The target was a protein from an unclassified Okeania, annotated as containing a Phage-Barnase-EndoU-ColicinE5/D-RelE like nuclease 3 domain. Its sequence, which may represent a single domain, was: MLNTFLDFFLGNNPNLVVNAKAVHRGRSLKEELLNLLPTQKQIQEEATFDEVIKWFPEHSDHPDIDKGVVFRKPDSQGEVIIQVFLDKSDRVVRDAHGQVLGRKFVVKKIDDELLETFDNNNVIIVE

The site combined a helical stretch bearing Phe49, Ile53 and Pro57 with strand residues including Asp66, Phe85 and Val126. The target's Asp50, Glu113 and Glu116 added an acidic patch.

The starting design was a minibinder of 67 residues: NAAERAAFYLLLQRAARRIERAGLGNERAIRELEEIVELARKHGYDVDYVIDPARGKVFVTMRRRPQ

Predicted structure:
């Protein structure tokens, strides 16, 4: 067995990388994206861990993508969820038309697994 | 890319934990892991898993196929 697979063995490996500097930068980026991403029209009943995290591999077709980010923000109808990709310089990845490669939608609630993943933060970094 | 790999890692790890919490013989939880395994394989990853009753653990290995 080569040790090349140790990075992906399940155990006590962190599933999320959240640090104070990334959280502060994430808050500023979240506010910018609230203005730049259109909100999907339909309010969804629930955001689940699988639905939210699966979005990244399903849409990660851009050479500059380095990491994924999920933001949450309270909303009068529940929660706003924002998902985007960042490049290695922590800039938002845009498509060939200049549009942010991402989505913004409102859910009435977040499932327990996704809530646990956010913990006491409003950002998840997928890296 | 790194975001894709990280997302599959998170999905696989969560699915493995579901099996461990539900019981190592739980067919629904195992099926959920297998669905994510198949999705990762379609995206070019070599993925395998082992259910280890002696340790009460589910181990998942994932490696991007050589290009």
């Amino acid at each position: 067995m080569l040790n090349t697979f140790l990075d992906f063995f399940l155990g006590n490996n962190p599933n999320l990388v959240v640090n104070a500097k990334a959280v502060h930068r994430g808050r500023s980026l979240k506010e910018e994206l609230l203005n730049l991403l259109p909100t999907q029209k339909q309010i969804q009943e629930e955001a689940t861990f699988d639905e939210v995290i699966k979005w990244f591999p399903e849409h990660s077709d851009h050479p500059d993508i380095d990491k994924g980010v999920v933001f949450r923000k309270p909303d009068s109808q529940g929660e706003v969820i924002i998902q985007v990709f960042l490049d290695k310089s922590d800039r938002v990845v845009r498509d060939a038309h200049g549009q942010v490669l991402g989505r913004k939608f409102v859910v009435k609630k977040i499932d327990d697994e996704l809530l646990e993943t956010f913990d006491n933060n409003n950002v998840i970094i997928v890296e | 890319n790194a975001a894709e790999r990280a997302a599959f890692y998170l999905l696989l790890q969560r699915a493995a934990r579901r099996i461990e919490r539900a019981g190592l013989g739980n067919e629904r939880a195992i099926r959920e892991l297998e669905e994510i395994v198949e999705l990762a394989r379609k995206h070019g990853y070599d993925v395998d898993y082992v259910i280890d009753p002696a340790r009460g653990k589910v181990f998942v290995t994932m490696r991007r196929r050589p290009q």

Its first helix made most of the contacts, from Ala3 against the target's strands to Arg14 and Arg18 at the acidic patch. Each step introduced mutations into the working design, the best binder obtained up to that point. All structures and effects described here were predicted, and none rests on a binding measurement.

## Step 1: Positions 3 and 14

Mutating Ala3 to Asn and Arg14 to Phe made the modelled interaction much weaker. Ala3 had rested against target Lys67 and Phe85, while Arg14 had hydrogen-bonded to target Glu113 and Thr117 and paired with Glu116. The variant could not be placed reliably, so crowding at position 3 and lost polar bonds at position 14 both remained possible causes.

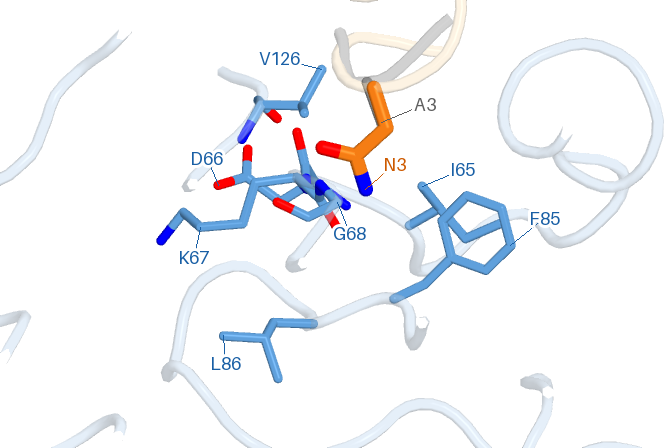
Ala3 to Asn, overlaid on the earlier pose near target Asp66, Lys67 and Phe85, with the old side chain gray, the new one orange and target residues blue. The close-ups each come from a single predicted structure, whose polar contacts are dashed; only those that persist from model to model count as bonds in the text.

## Step 2: Positions 3 and 13

Ala3 to Ser with Gln13 to Leu also weakened the modelled interaction greatly. Ser3 bonded to the backbone of target Gly68 but gave up alanine's backbone hydrogen bond with Asp66 and its contact with Phe85. Leu13 reached target Leu10, where glutamine had lacked a steady partner. The losses at position 3 may have dominated, although neither mutation was tested alone.

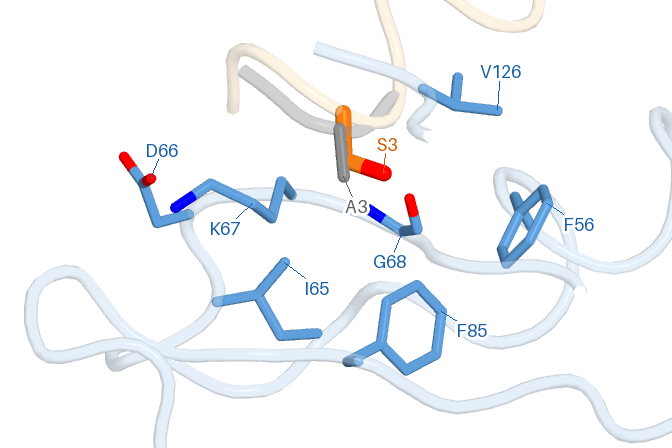
Ala3 to Ser beside target Asp66, Lys67, Gly68 and Phe85.

## Step 3: Position 14

With Arg14 to His, the modelled interaction became stronger, and the variant became the working design. Histidine still lay against target Phe49 and hydrogen-bonded to Glu113, although the links to Glu116 and Thr117 disappeared. Elsewhere, binder Asn1 gained a hydrogen bond to target Ser60, and binder Leu39 met target Lys54. Arginine's salt bridge thus appeared dispensable.

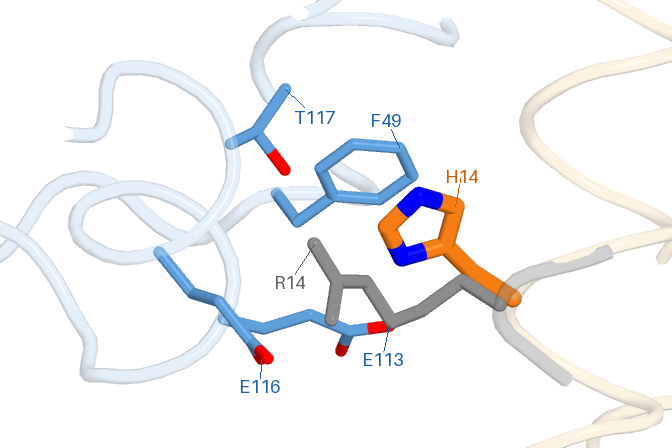
Arg14 to His among target Phe49, Glu113, Glu116 and Thr117.

## Step 4: Position 7

Ala7 to Val left the modelled interaction far weaker. Alanine had sat against target Pro57, and no dependable arrangement emerged with valine. Its branched side chain probably needed more room than the closely fitted helix allowed.

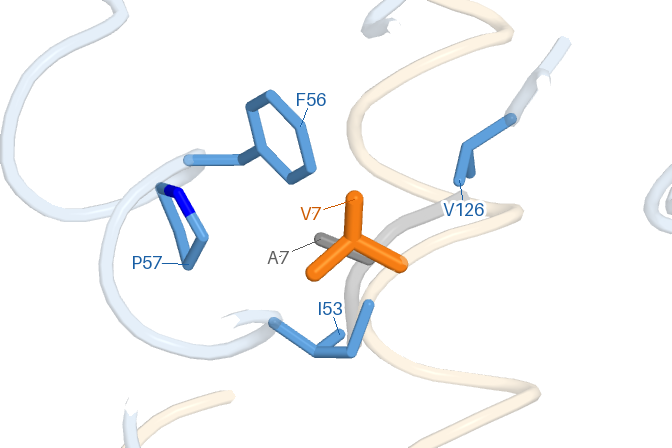
Ala7 to Val near target Ile53, Phe56 and Pro57.

## Step 5: Position 14

A much weaker modelled interaction followed His14 to Val. Histidine had engaged target Phe49 and Glu113, whereas the variant had no trustworthy placement. Valine, short and branched close to the backbone, may have reached these residues poorly or unsettled the helix.

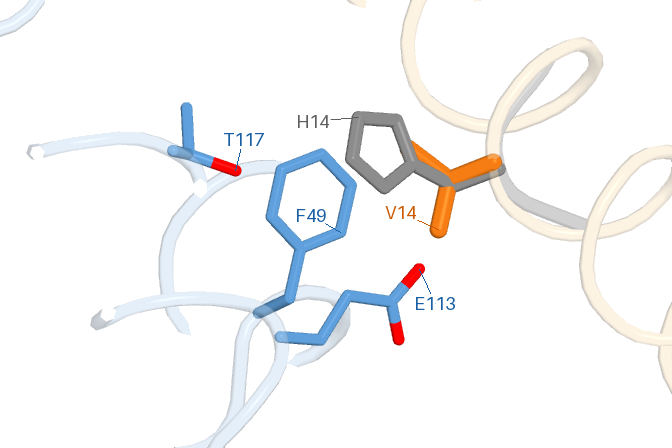
His14 to Val, overlaid on the earlier pose near target Phe49, Glu113 and Thr117.

## Step 6: Positions 11 and 36

Together, Leu11 to Phe and Ile36 to Val sharply weakened the modelled interaction. Leu11 had nestled among target Asp50, Ile53 and Lys54, while Ile36, in the second helix, only grazed that surface. This made position 11 the likelier cause, but the new complex was too uncertain to interpret.

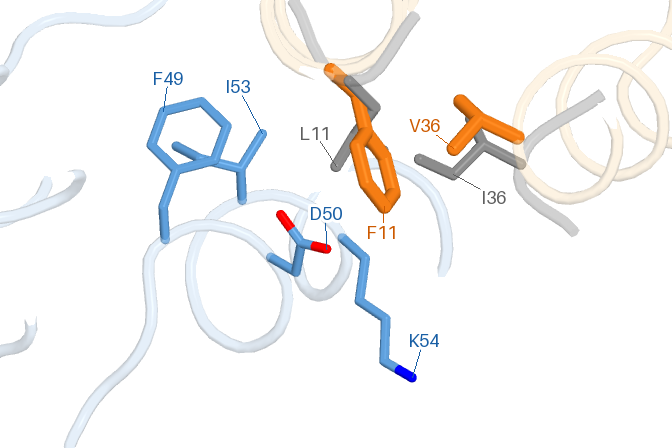
Leu11 to Phe and Ile36 to Val opposite target Asp50, Ile53 and Lys54.

## Step 7: Position 10

The modelled interaction became weaker on mutating Leu10 to Phe. Leucine had touched target Leu16 and Val126, and phenylalanine kept only Val126. The binder also shifted, and its Asn1 lost a hydrogen bond to target Ser60, suggesting that the ring fitted at some cost to the overall seating.

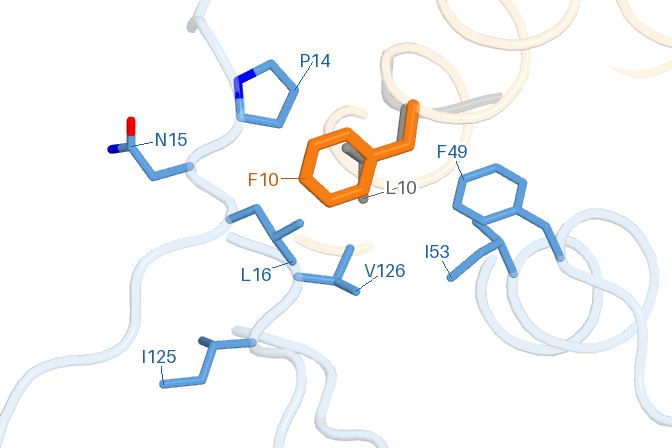
Leu10 to Phe near target Leu16, Ile53 and Val126.

## Step 8: Position 11

On its own, Leu11 to Phe made the modelled interaction much weaker. Leucine's fit against target Asp50, Ile53 and Lys54 again gave way to an unreliable complex. This mutation therefore sufficed to reproduce the loss in step 6, probably because a rigid ring was too bulky here.

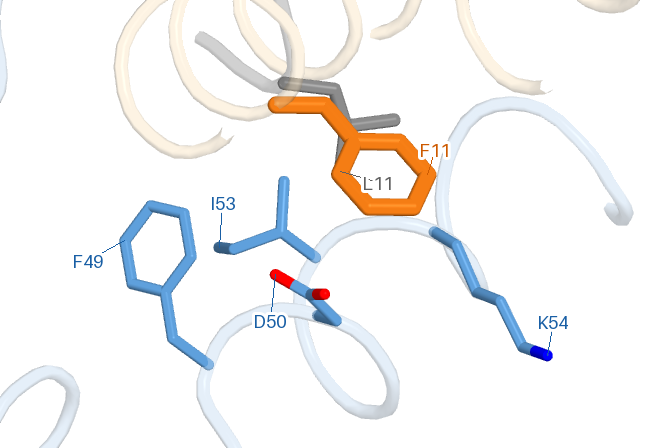
Leu11 to Phe beside target Phe49, Asp50, Ile53 and Lys54.

## Step 9: Position 17

Arg17 to His left the modelled interaction essentially unchanged and was not retained. Arginine had only brushed target Gly11, and histidine found no steady partner. Although the binder shifted, there was apparently little to lose here in this design.

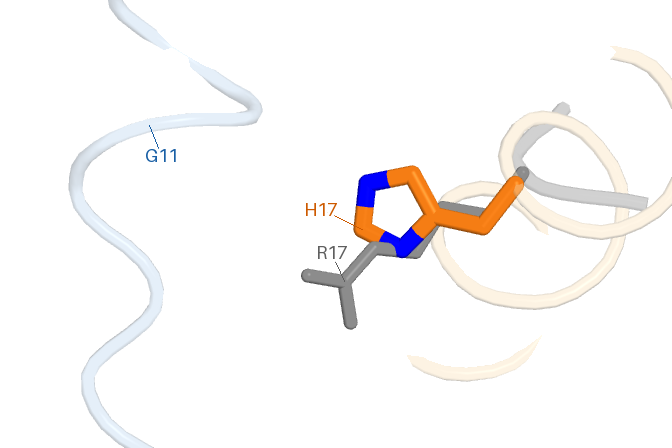
Arg17 to His, shown with target Gly11.

## Step 10: Position 10

Mutating Leu10 to Asn weakened the modelled interaction. Asparagine kept contact with target Leu16 but not Val126, and binder Leu39 parted from target Lys54. A smaller, polar side chain presumably covered this hydrophobic surface less well.

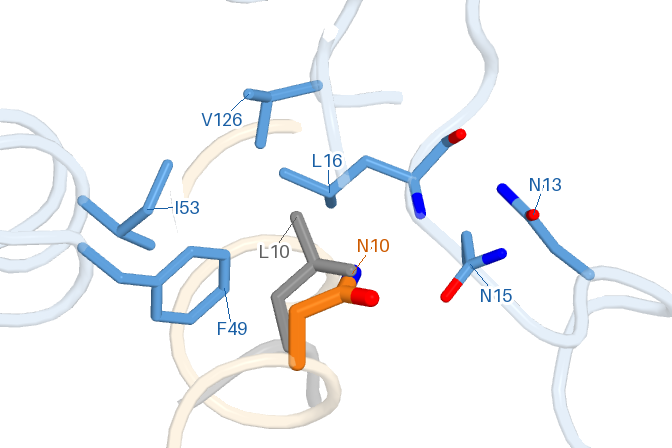
Leu10 to Asn near target Leu16, Ile53 and Val126.

## Step 11: Positions 14 and 32

His14 to Met and Glu32 to Gln strengthened the modelled interaction, and both were carried forward. Methionine lost the hydrogen bond to target Glu113 but lay against that residue and Phe49. As the binder moved, its Leu11 reached target Phe49 and its Arg17 formed a salt bridge with target Glu116.

Residue 32 made no steady contact before or after, though removing a negative charge might have suited an acidic site. Methionine's flexible packing offered the more direct explanation, but the two contributions were not separated.

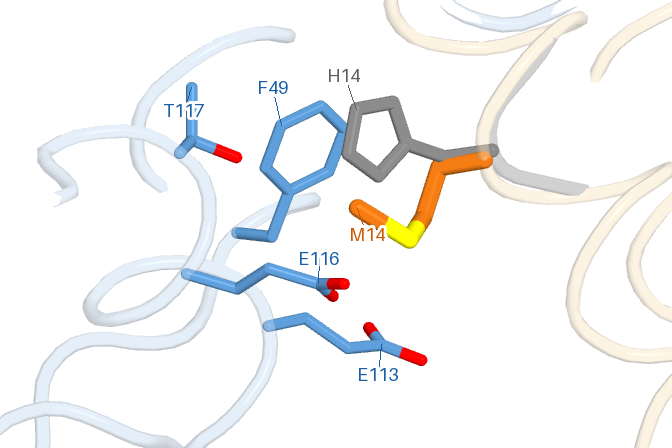
His14 to Met among target Phe49, Glu113, Glu116 and Thr117.

## Step 12: Position 4

After Glu4 to Leu, the modelled interaction was about as strong as before, so glutamate stayed. Both side chains rested on target Pro57, suggesting that this contact did not depend on charge. Binder Asn1 lost its bond to the backbone of target Ser60 without evident cost.

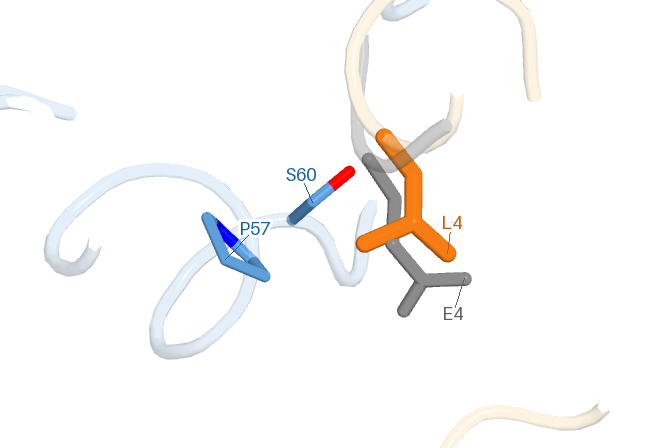
Glu4 to Leu beside target Pro57 and Ser60.

## Step 13: Positions 21 and 59

Combining Arg21 to Trp with Phe59 to Trp gave a far weaker modelled interaction. Arg21's salt bridge with target Glu116 vanished, and neither tryptophan made steady contact. The displaced binder also lost the links from its Arg17, Leu11 and Leu39 to target Glu116, Phe49 and Lys54, respectively, despite gains at target Ile65 and Pro57. Lost charge pairing was a plausible cause, though Trp59 might also have disturbed the binder's fold.

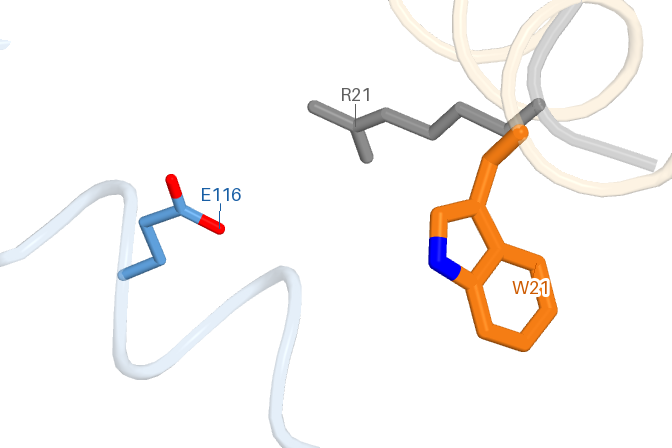
Arg21 to Trp, shown with target Glu116.

## Step 14: Positions 10 and 11

Leu10 to Asn with Leu11 to Pro severely weakened the modelled interaction. The leucines had together covered target Phe49, Ile53 and Val126, and without them no reliable complex emerged. Asn10 had already been unfavorable alone, and proline, which lacks a backbone amide hydrogen, probably disrupted the helix as well.

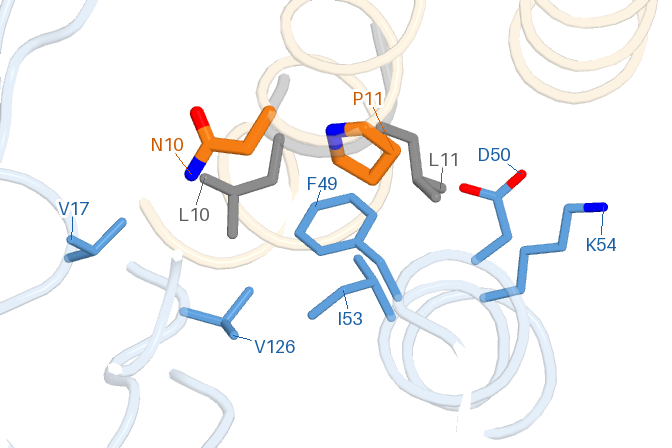
Leu10 to Asn and Leu11 to Pro, overlaid on the earlier pose near target Phe49, Ile53 and Val126.

## Step 15: Positions 3 and 61

With Ala3 to Asn and Thr61 to Arg, the modelled interaction grew much weaker. Asn3 still touched target Lys67 and Phe85 and bonded to the backbone of Val126, but the backbone bond with Asp66 was gone. Arg61 reached target Phe9, and in the shifted complex binder Arg21 exchanged target Glu116 for Glu113. As in step 2, losing the Asp66 bond may have mattered, although the second mutation prevented a firm attribution.

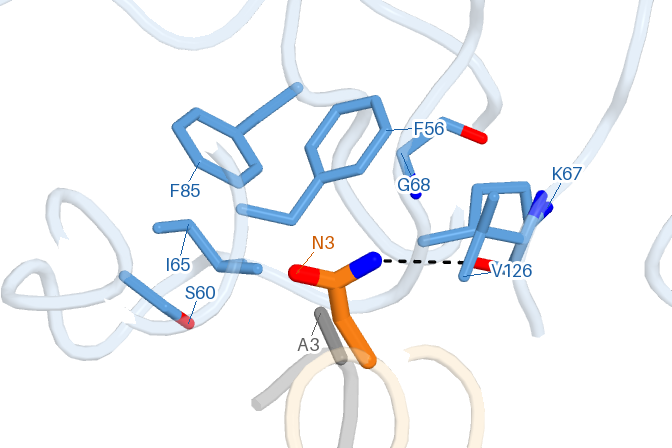
Ala3 to Asn among target Ile65, Lys67, Phe85 and Val126.

## Step 16: Positions 6 and 9

Ala6 to Gly and Tyr9 to Arg produced a stronger modelled interaction, and both entered the working design. Glycine retained little of alanine's contact with target Val126 and Glu127. Arg9 exchanged tyrosine's packing against target Phe8 and Leu16 for a hydrogen bond to the backbone of Glu127.

The binder shifted, its Ala2 gained a backbone hydrogen bond with target Asp66, and its Asn1 regained target Ile65. Removing a methyl group may have let the helix settle while arginine secured it, but neither effect was isolated.

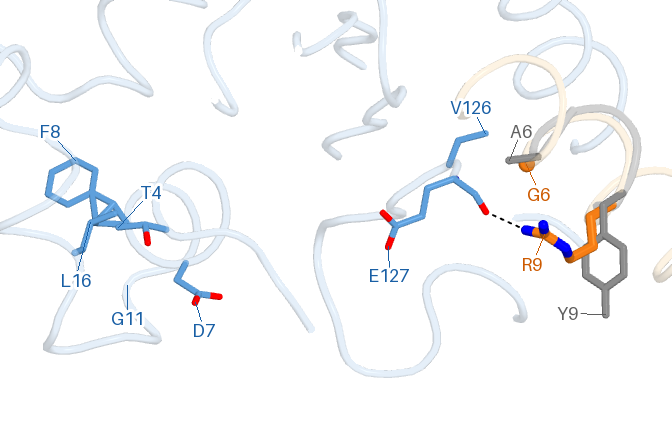
Ala6 to Gly and Tyr9 to Arg near target Phe8, Leu16, Val126 and Glu127.

## Step 17: Positions 2 and 7

Ala2 to Ser with Ala7 to Met made the modelled interaction far weaker. Methionine reached beyond target Pro57 to Phe56, Phe85 and Val126, but the binder moved, and its residues 2 and 3 both lost their backbone bonds with target Asp66. Taken with step 4, this suggested that bulk at position 7 pushed the helix out of place, though Ser2 may have contributed.

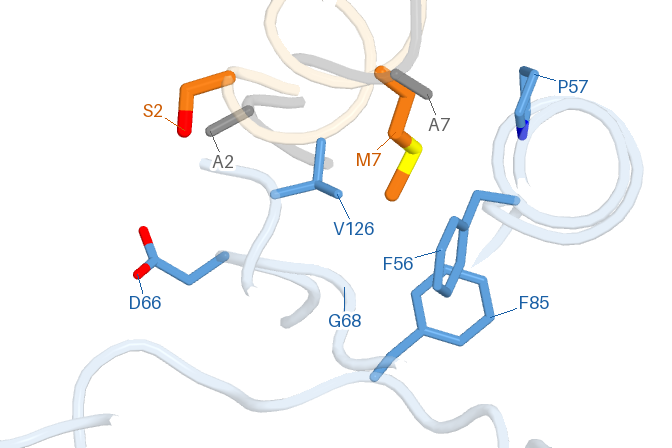
Ala2 to Ser and Ala7 to Met, with the old binder overlaid on the new pose near target Pro57, Asp66, Phe85 and Val126.

## The resulting design

The best design overall came from step 16: NAAERGAFRLLLQMAARRIERAGLGNERAIRQLEEIVELARKHGYDVDYVIDPARGKVFVTMRRRPQ

It differed from the start by Ala6 to Gly, Tyr9 to Arg, Arg14 to Met and Glu32 to Gln, and its modelled interaction was far stronger, with a confidently predicted interface.

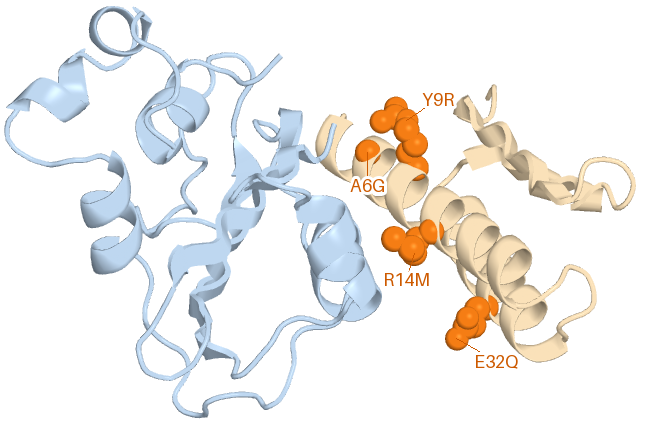
The final complex, with the target pale blue, the binder pale orange and side chains that differ from the start as orange spheres.

The predictions favored a helix whose first turn hydrogen-bonded to the backbone of target Asp66, with small residues at binder positions 2, 3 and 7. Gly6 and Arg9 were favored as a pair. In the middle of the helix, leucines at 10 and 11 best covered target Phe49, Ile53 and Val126. Position 14 suited a side chain able to reach target Phe49 and Glu113, such as histidine or methionine, and needed no positive charge. Farther along, binder Arg17, Arg18 and Arg21 complemented target Asp50, Glu113 and Glu116.

The predictions disfavored valine at binder positions 7 and 14, phenylalanine at 10 and 11, and asparagine at 10. Paired mutations also cautioned against enlarging Ala3, placing proline in the helix or removing Arg21. Added side-chain contacts did not compensate in any variant seen to lose its backbone bonding with target Asp66.